Engineer: The target is an EthD domain-containing protein from bacteria: MSSRYFFTAAMDIAESKEEEFNDIYEKEHIPYLTDVPGVISIARFTTQPLKMILGGEEKEIVIEGQPKHTAVYEIESPEVLLSDGWAQSVDKGRWSTNIRPHTFNRRHVLFKKTSI

The starting nanobody is: EVQVVESGGGLVQPGGSLRLSCAASGFSFSNIHNKIAWYRQAPGNQHERVAIINSDGNTLYRDSVKGRFTISRDNAKNTGYLQMNSLKSEDTAVYYCATIIIYLDGGLNRYEYWGQGTQVTVSS

Backbone model:
């Protein structure tokens, strides 16, 4: 598959809800969203400290406000996110009732791949 | 073993209709996440997705076929369908059915099973 679009859903979660957040994300939310027509793959990441050598010196790169949790969705096109399948699946299970109200600092971005 | 077999291709005049079938065996459409997709390939081109339908009946179509093609499925028969109306010469291609199965075994493993293709030719 050579998708041209990636959607990143980044957010923080209340500390008291983090274990449940990870469990529901993996056991319910991702499986339901993976079944949406035009969703190719989904992977989850946590933000890590970033250091690199720039100009011969070790530099720490800090992005203020970057959420801890990011899910990356490979999708066929932006219309996937507006489809009936997306609308139905994004609310399935306990995500909408138990998790979404406790999420904050949302940084959702849609990328179009420009490299060959 | 999972098998996918297409049928229903043929020669048709512009404006005509065809109904393609996709019979799957070796698994049941119930109790697993799966999508049925139709792809097509014309000579010299890459595969392009024509339509997808998931286990809940939600669909996605290529823009060039919207309003002309309808994907459907009969889970009791493990069969998917592509109704192709108002056919145009640019619809000429080999059409492939793919069954995409996502197993929920902790890895979200995705498996694609493809048929051998059925020719659709639209010409005067």
């Amino acid at each position: 598959m050579s998708s041209r679009y990636f959607f990143t859903a980044a957010m923080d979660i209340a500390e008291s809800k983090e274990e449940e957040f990870n469990d529901i994300y993996e056991k319910e939310h991702i499986p339901y969203l993976t079944d949406v027509p035009g969703v190719i793959s989904i992977a989850r990441f946590t933000t890590q400290p970033l250091k690199m050598i720039l100009g011969g010196e070790e530099k720490e790169i800090v992005i203020e406000g970057q959420p801890k949790h990011t899910a990356v969705y490979e999708i066929e096109s932006p219309e996937v996110l507006l489809s009936d399948g997306w609308a139905q699946s994004v609310d399935k299970g306990r995500w909408s009732t138990n998790i979404r109200p406790h999420t904050f600092n949302r940084r959702h971005v849609l990328f179009k791949k420009t490299s060959i | 073993e999972v098998q996918v077999v297409e049928s229903g291709g043929g020669l048709v005049q512009p404006g005509g209709s065809l109904r393609l079938s996709c019979a799957a065996s070796g698994f049941s459409f119930s109790n697993i996440h799966n999508k049925i997709a139709w792809y097509r390939q014309a000579p010299g081109n890459q595969h392009e997705r024509v339509a997808i339908i998931n286990s809940d009946g939600n669909t996605l179509y290529r823009d060039s076929v919207k309003g002309r093609f309808t994907i459907s499925r009969d889970n009791a028969k493990n069969t998917g369908y592509l109704q192709m109306n108002s056919l145009k010469s640019e619809d000429t291609a080999v059409y492939y059915c793919a069954t995409i199965i996502i197993y929920l075994d902790g890895g979200l493993n995705r498996y694609e099973y493809w048929g051998q293709g059925t020719q659709v030719t639209v010409s005067s």

Analyst: Every structure and binding outcome here comes from computation rather than from measurement.

Engineer: Numbering sequentially along each chain, what does K35T+I52T do in the binder's CDR1 and CDR2?

Analyst: It gives a large predicted loss against the starting design. Binder K35 hydrogen-bonds to the backbone of target T34, V36 and V39, while binder I52 rests on target P37. The variant cannot be placed reliably. Threonine is probably too short to replace lysine's bonds, though the two swaps are not separated here.

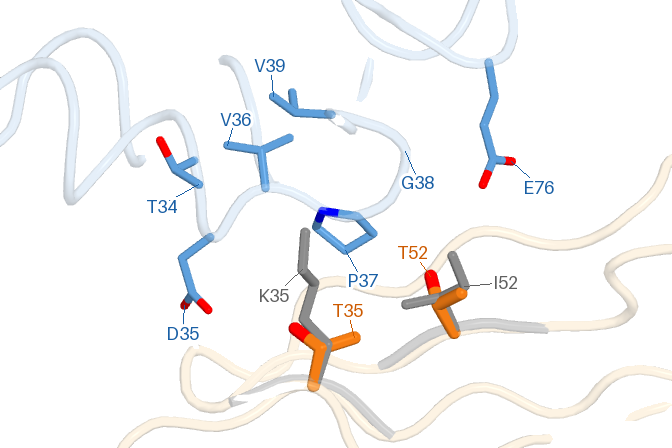
K35T+I52T is laid onto the earlier pose near target T34 to V39 and E76, with old side chains gray, new ones orange and target residues blue. Dashes in these pictures mark polar contacts in a single prediction; the text follows the consensus of the predictions, so the two can differ.

Engineer: What about I52T alone?

Analyst: Predicted binding is reduced, though less than with the pair, and again no dependable pose emerges. Isoleucine offers the ring of target P37 a nonpolar surface, which the smaller, more polar threonine probably matches less well.

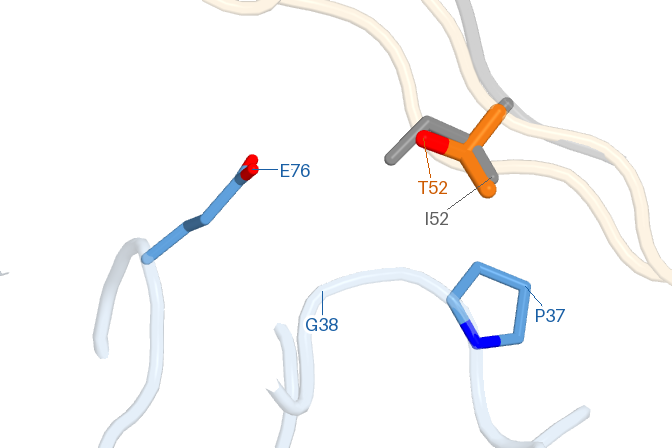
I52T is shown with target P37, G38 and E76.

Engineer: How does D105W in CDR3 fare?

Analyst: Predicted binding is essentially unchanged. Neither aspartate nor tryptophan holds a steady contact here, so the added bulk has no evident partner. Binder H33 loses its contact with target D35, and the swap is not kept.

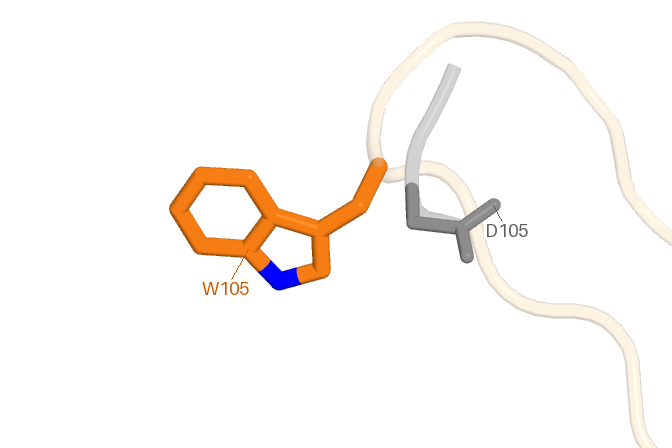
D105W is shown with no target residue close enough to draw.

Engineer: And I52H, back in CDR2?

Analyst: It scores far below the starting design. Isoleucine's contact with target P37 gives way to an uncertain pose. Together with threonine, the polar histidine ring suggests that this spot prefers an aliphatic side chain.

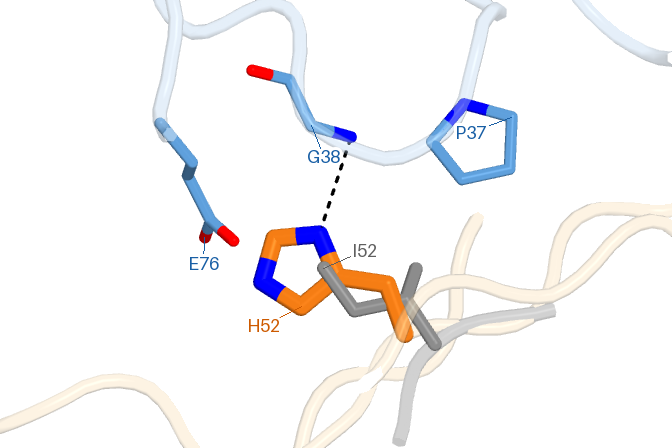
I52H is shown beside target P37, G38 and E76.

Engineer: What happens with L60N+L104Y, spanning CDR2 and CDR3?

Analyst: That variant is a much poorer predicted binder. In the starting design, binder L60 lies against target P37 and E79, and binder L104 against target P31. The variant has no trustworthy pose. Taking leucines away from prolines may cost nonpolar packing, but neither swap can be blamed individually.

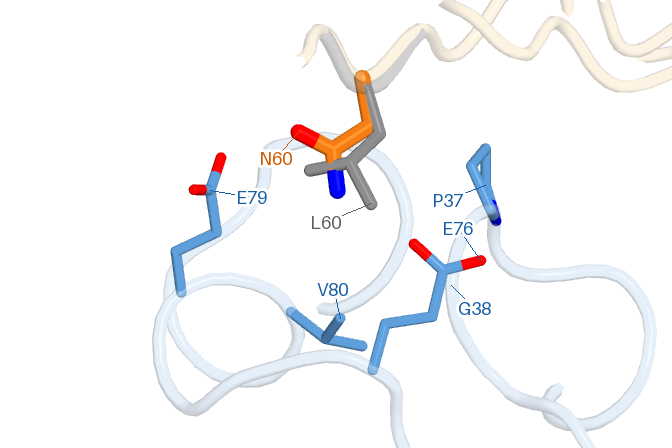
L60N is laid onto the earlier pose near target P37, G38, E76, E79 and V80.

Engineer: What about H33L+G106R, in CDR1 and CDR3?

Analyst: The pair gives a large predicted gain and becomes the best design so far. Binder H33 touches only target D35, whereas leucine also meets target Y32, whose aromatic ring plausibly suits a nonpolar neighbour. Binder position 106 has no steady contact before or after, and binder L108 loses its contact with target P31. The contacts point toward H33L, but the swaps are not isolated, and both carry forward.

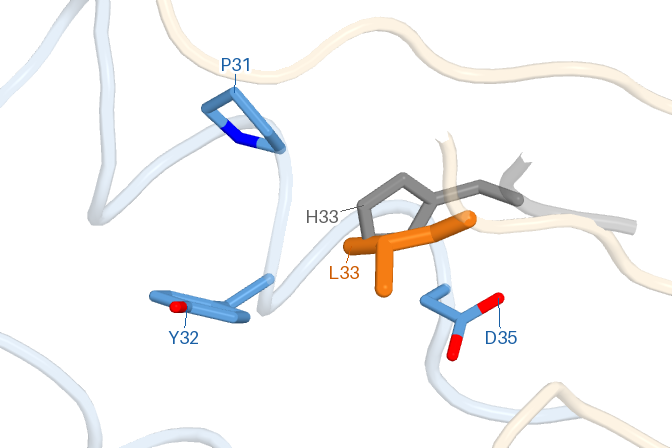
H33L is shown with target P31, Y32 and D35.

Engineer: On that background, how does K35L+L108V in CDR1 and CDR3 do?

Analyst: Predicted binding is sharply reduced. Binder K35 bonds to the target backbone and binder L108 leans on target I30, but the variant cannot be positioned with confidence. A leucine side chain cannot donate hydrogen bonds, so losing lysine's amino group is a likely cause, although both variants that remove it carry a second swap.

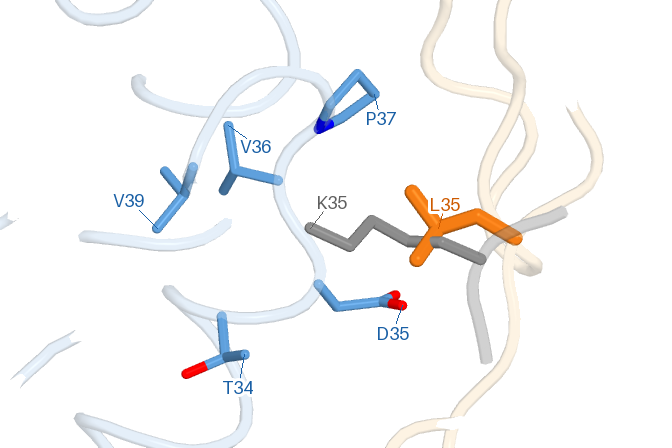
K35L is shown with target T34, D35, V36, P37 and V39.

Engineer: What does L104V do in CDR3?

Analyst: Predicted binding is improved, making this the best design so far, with H33L+G106R retained. Leucine sits against target P31, while valine sits against target Y32. The shorter, branched side chain stays nonpolar and may fit more snugly beside the aromatic ring.

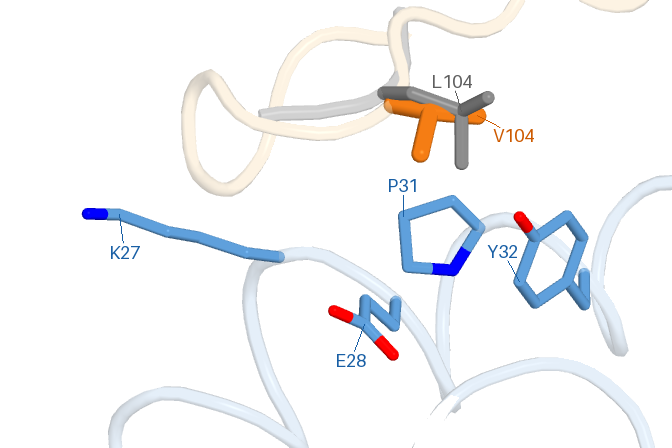
L104V is shown with target K27, E28, P31 and Y32.

Engineer: And T59L in CDR2?

Analyst: It scores below the best design so far. Both threonine and leucine merely graze target P37, but binder S55 loses its backbone and side-chain hydrogen bonds to target D35. The cost may therefore be indirect, through a shift in the CDR2 loop.

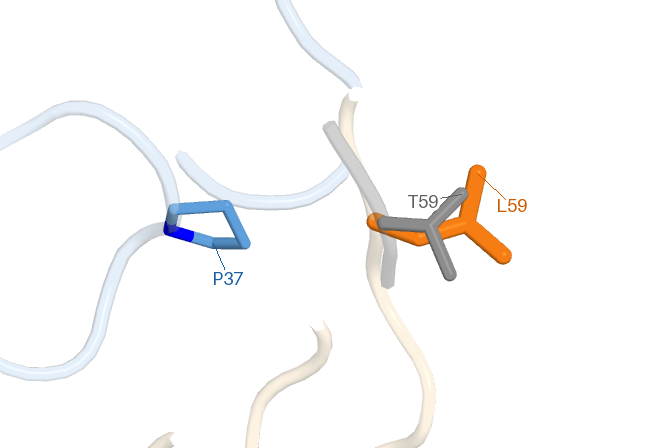
T59L is shown beside target P37.

Engineer: How does L33K in CDR1 compare?

Analyst: It brings a large predicted loss. Lysine keeps leucine's contact with target D35 but forms no salt bridge there, and it gives up target Y32. Binder S55 loses its bonds to target D35, and binder I102 leaves target P31. New contacts with target E79 include a salt bridge from binder K66 and a like-charge approach by binder D63. A charged tip seems ill suited to the place leucine fills.

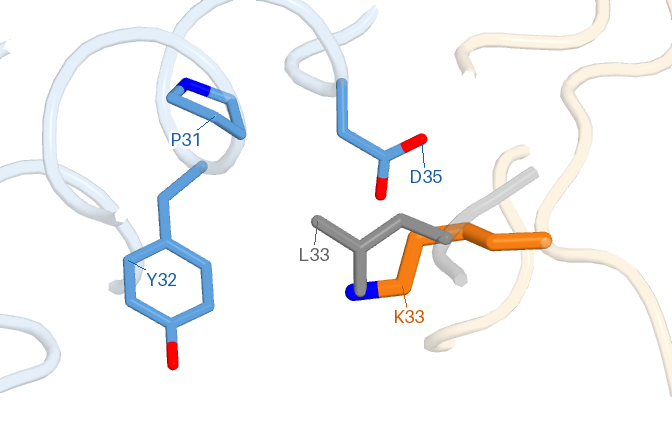
L33K is shown with target P31, Y32 and D35.

Engineer: What about S30D, in the same loop?

Analyst: It scores about level with the best design so far and is not kept. Neither serine nor aspartate engages the target steadily, which probably explains why the added charge matters so little.

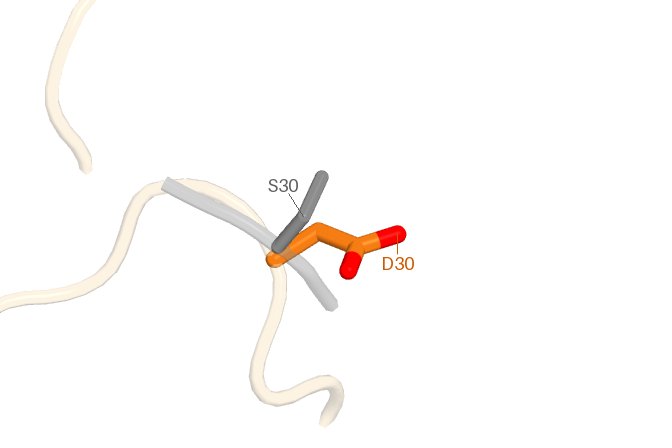
S30D is shown with no target residue near enough to draw.

Engineer: What does an aromatic ring do, with L33F?

Analyst: This variant is a poorer predicted binder. Phenylalanine keeps target Y32 and D35 and adds target P31. However, binder I102 loses target P31, binder S55 loses its backbone bond to target D35, and binder D105 loses its backbone bond to target K27. The ring may win its extra contact by displacing its neighbours.

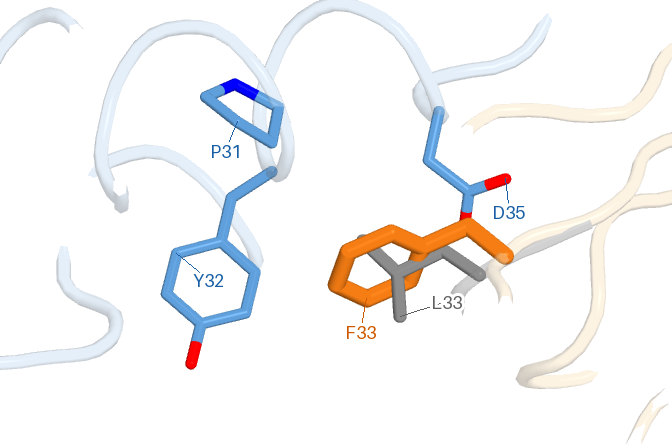
L33F is shown with target P31, Y32 and D35.

Engineer: And L108V by itself in CDR3?

Analyst: Predicted binding stays about the same, so leucine remains. By now that leucine only brushes target E26 and I30, whereas valine settles against target I30 and P31. Binder V104 also gains target P31, but the backbone bond between binder D105 and target K27 goes, so the changes may cancel. This also points to K35L as the main cost in K35L+L108V, though the background differs.

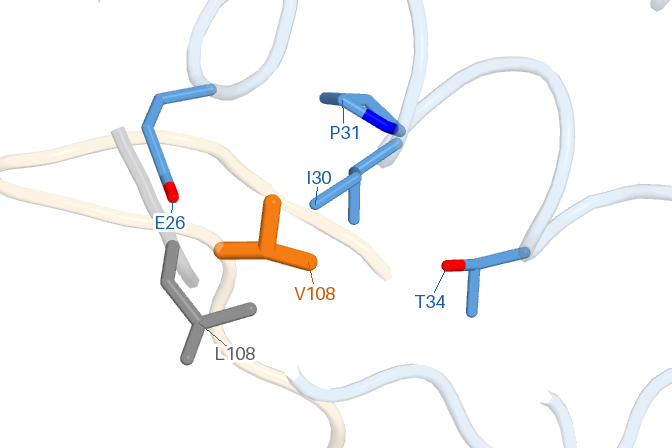
L108V is shown with target E26, I30, P31 and T34.

Engineer: What if L33G removes that CDR1 side chain?

Analyst: The result is a predicted loss. Glycine gives up target Y32 and hardly reaches target D35. Binder N34 gains a backbone bond to target D35, but binder S55 and D105 lose their backbone bonds to the target, and binder I102 leaves target P31. Leucine's bulk probably helps seat the surrounding loops.

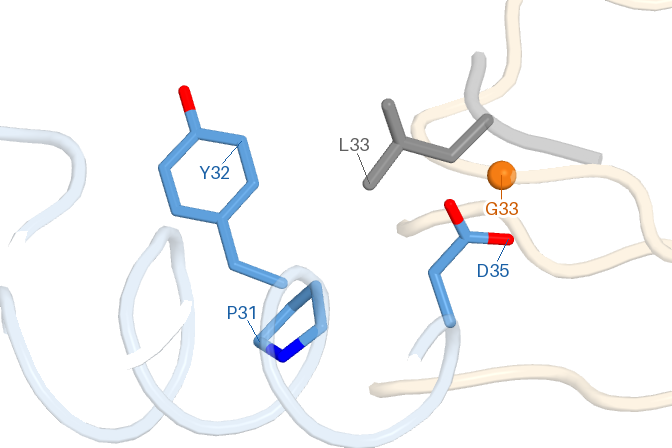
L33G is shown with target P31, Y32 and D35.

Engineer: How about L33F+Y103R, in CDR1 and CDR3?

Analyst: It scores far below the best design so far. Phenylalanine again touches target P31, Y32 and D35, with the same changes elsewhere as L33F alone. Binder Y103 skims target P31, while arginine finds no steady partner. Since the pair falls further than L33F, Y103R appears to add a cost that the contacts do not readily explain.

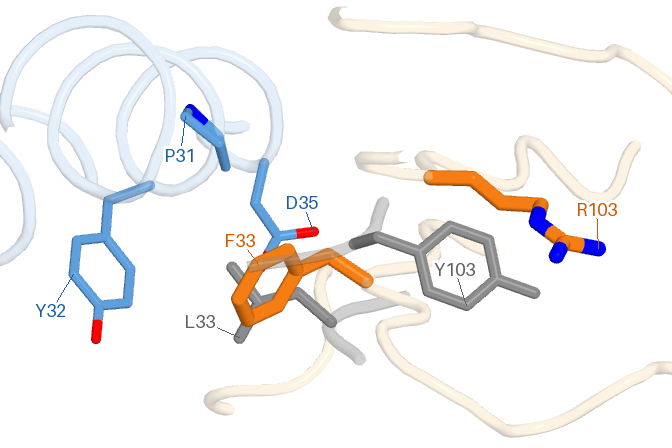
L33F+Y103R is shown with target P31, Y32 and D35.

Engineer: What does L33Y give?

Analyst: Predicted binding is greatly reduced. Tyrosine contacts target Y32 and D35 as leucine does, and binder V104 gains target P31, but binder I102 loses that proline and binder D105 loses its bond to target K27. Its hydroxyl may be awkward to bury, though the contacts alone do not show why it fares worse than phenylalanine.

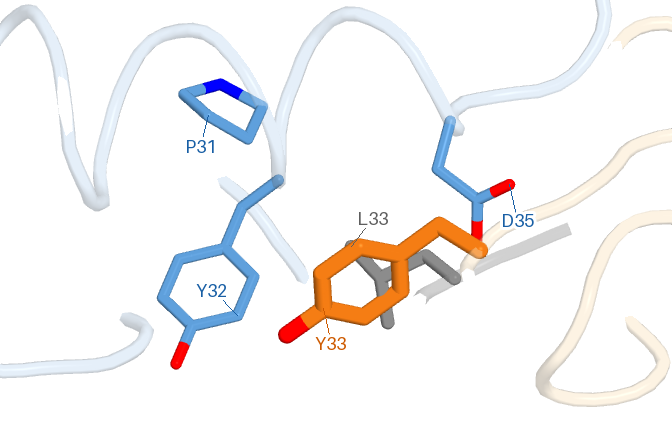
L33Y is shown with target P31, Y32 and D35.

Engineer: And N54R in CDR2?

Analyst: It is a far poorer predicted binder. Asparagine bonds to the backbone of target D35 and nestles against target D35 and P37. Arginine forms a salt bridge with target D35 and hydrogen bonds to target S89 and the Y32 backbone, but it leaves target P37, approaches the positive target K92, and comes with a different pose. Its length and charge probably disrupt the original fit.

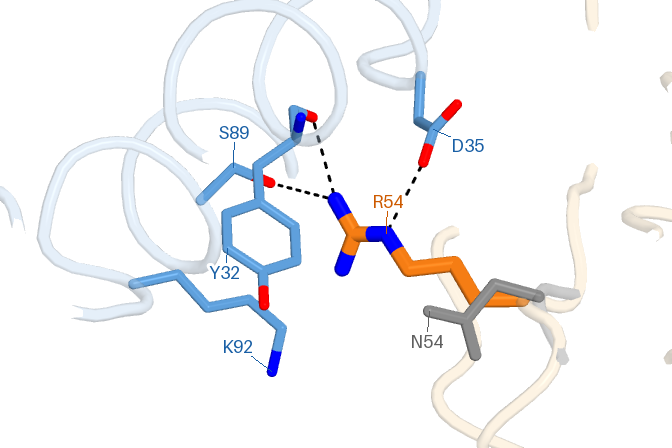
N54R is shown with the old binder laid onto the new pose, near target Y32, D35, S89 and K92.

Engineer: Which design comes out best overall?

Analyst: The one carrying H33L+L104V+G106R. It is a far better predicted binder than the start, and its modelled interface is moderately confident. Its sequence is: EVQVVESGGGLVQPGGSLRLSCAASGFSFSNILNKIAWYRQAPGNQHERVAIINSDGNTLYRDSVKGRFTISRDNAKNTGYLQMNSLKSEDTAVYYCATIIIYVDRGLNRYEYWGQGTQVTVSS

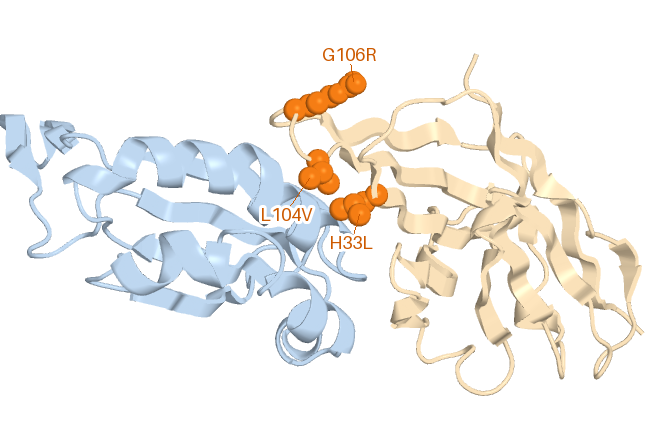
The whole final complex shows the target in pale blue and the binder in pale orange, with side chains that differ from the start as orange spheres.

Engineer: What does this target want from a binder?

Analyst: The predictions favor hydrogen bonds around target T34 to V39, flanked by compact nonpolar packing. The polar side calls for lysine at binder position 35 to reach the target backbone, and small hydrogen-bonding residues, binder N54 and S55, at target D35. Salt bridges from binder R49 to target E76 and from binder D56 to target K92 also appear in the model, though no variant tests them.

For packing, the predictions favor leucine at binder position 33 and valine at 104 against target Y32, and isoleucine at binder position 52 against target P37. Binder L60 shares that proline, and binder I102 covers target P31, T34 and D35. Binder positions 30, 105 and 108 tolerate the single swaps tried, without a predicted gain.

The predictions argue against replacing binder K35, against threonine or histidine at binder position 52, and against arginine at 54, leucine at 59 and probably arginine at 103. At binder position 33, lysine, aromatic rings and glycine all score below leucine. An added contact or salt bridge is no assurance of better predicted binding when neighbouring contacts are lost with it.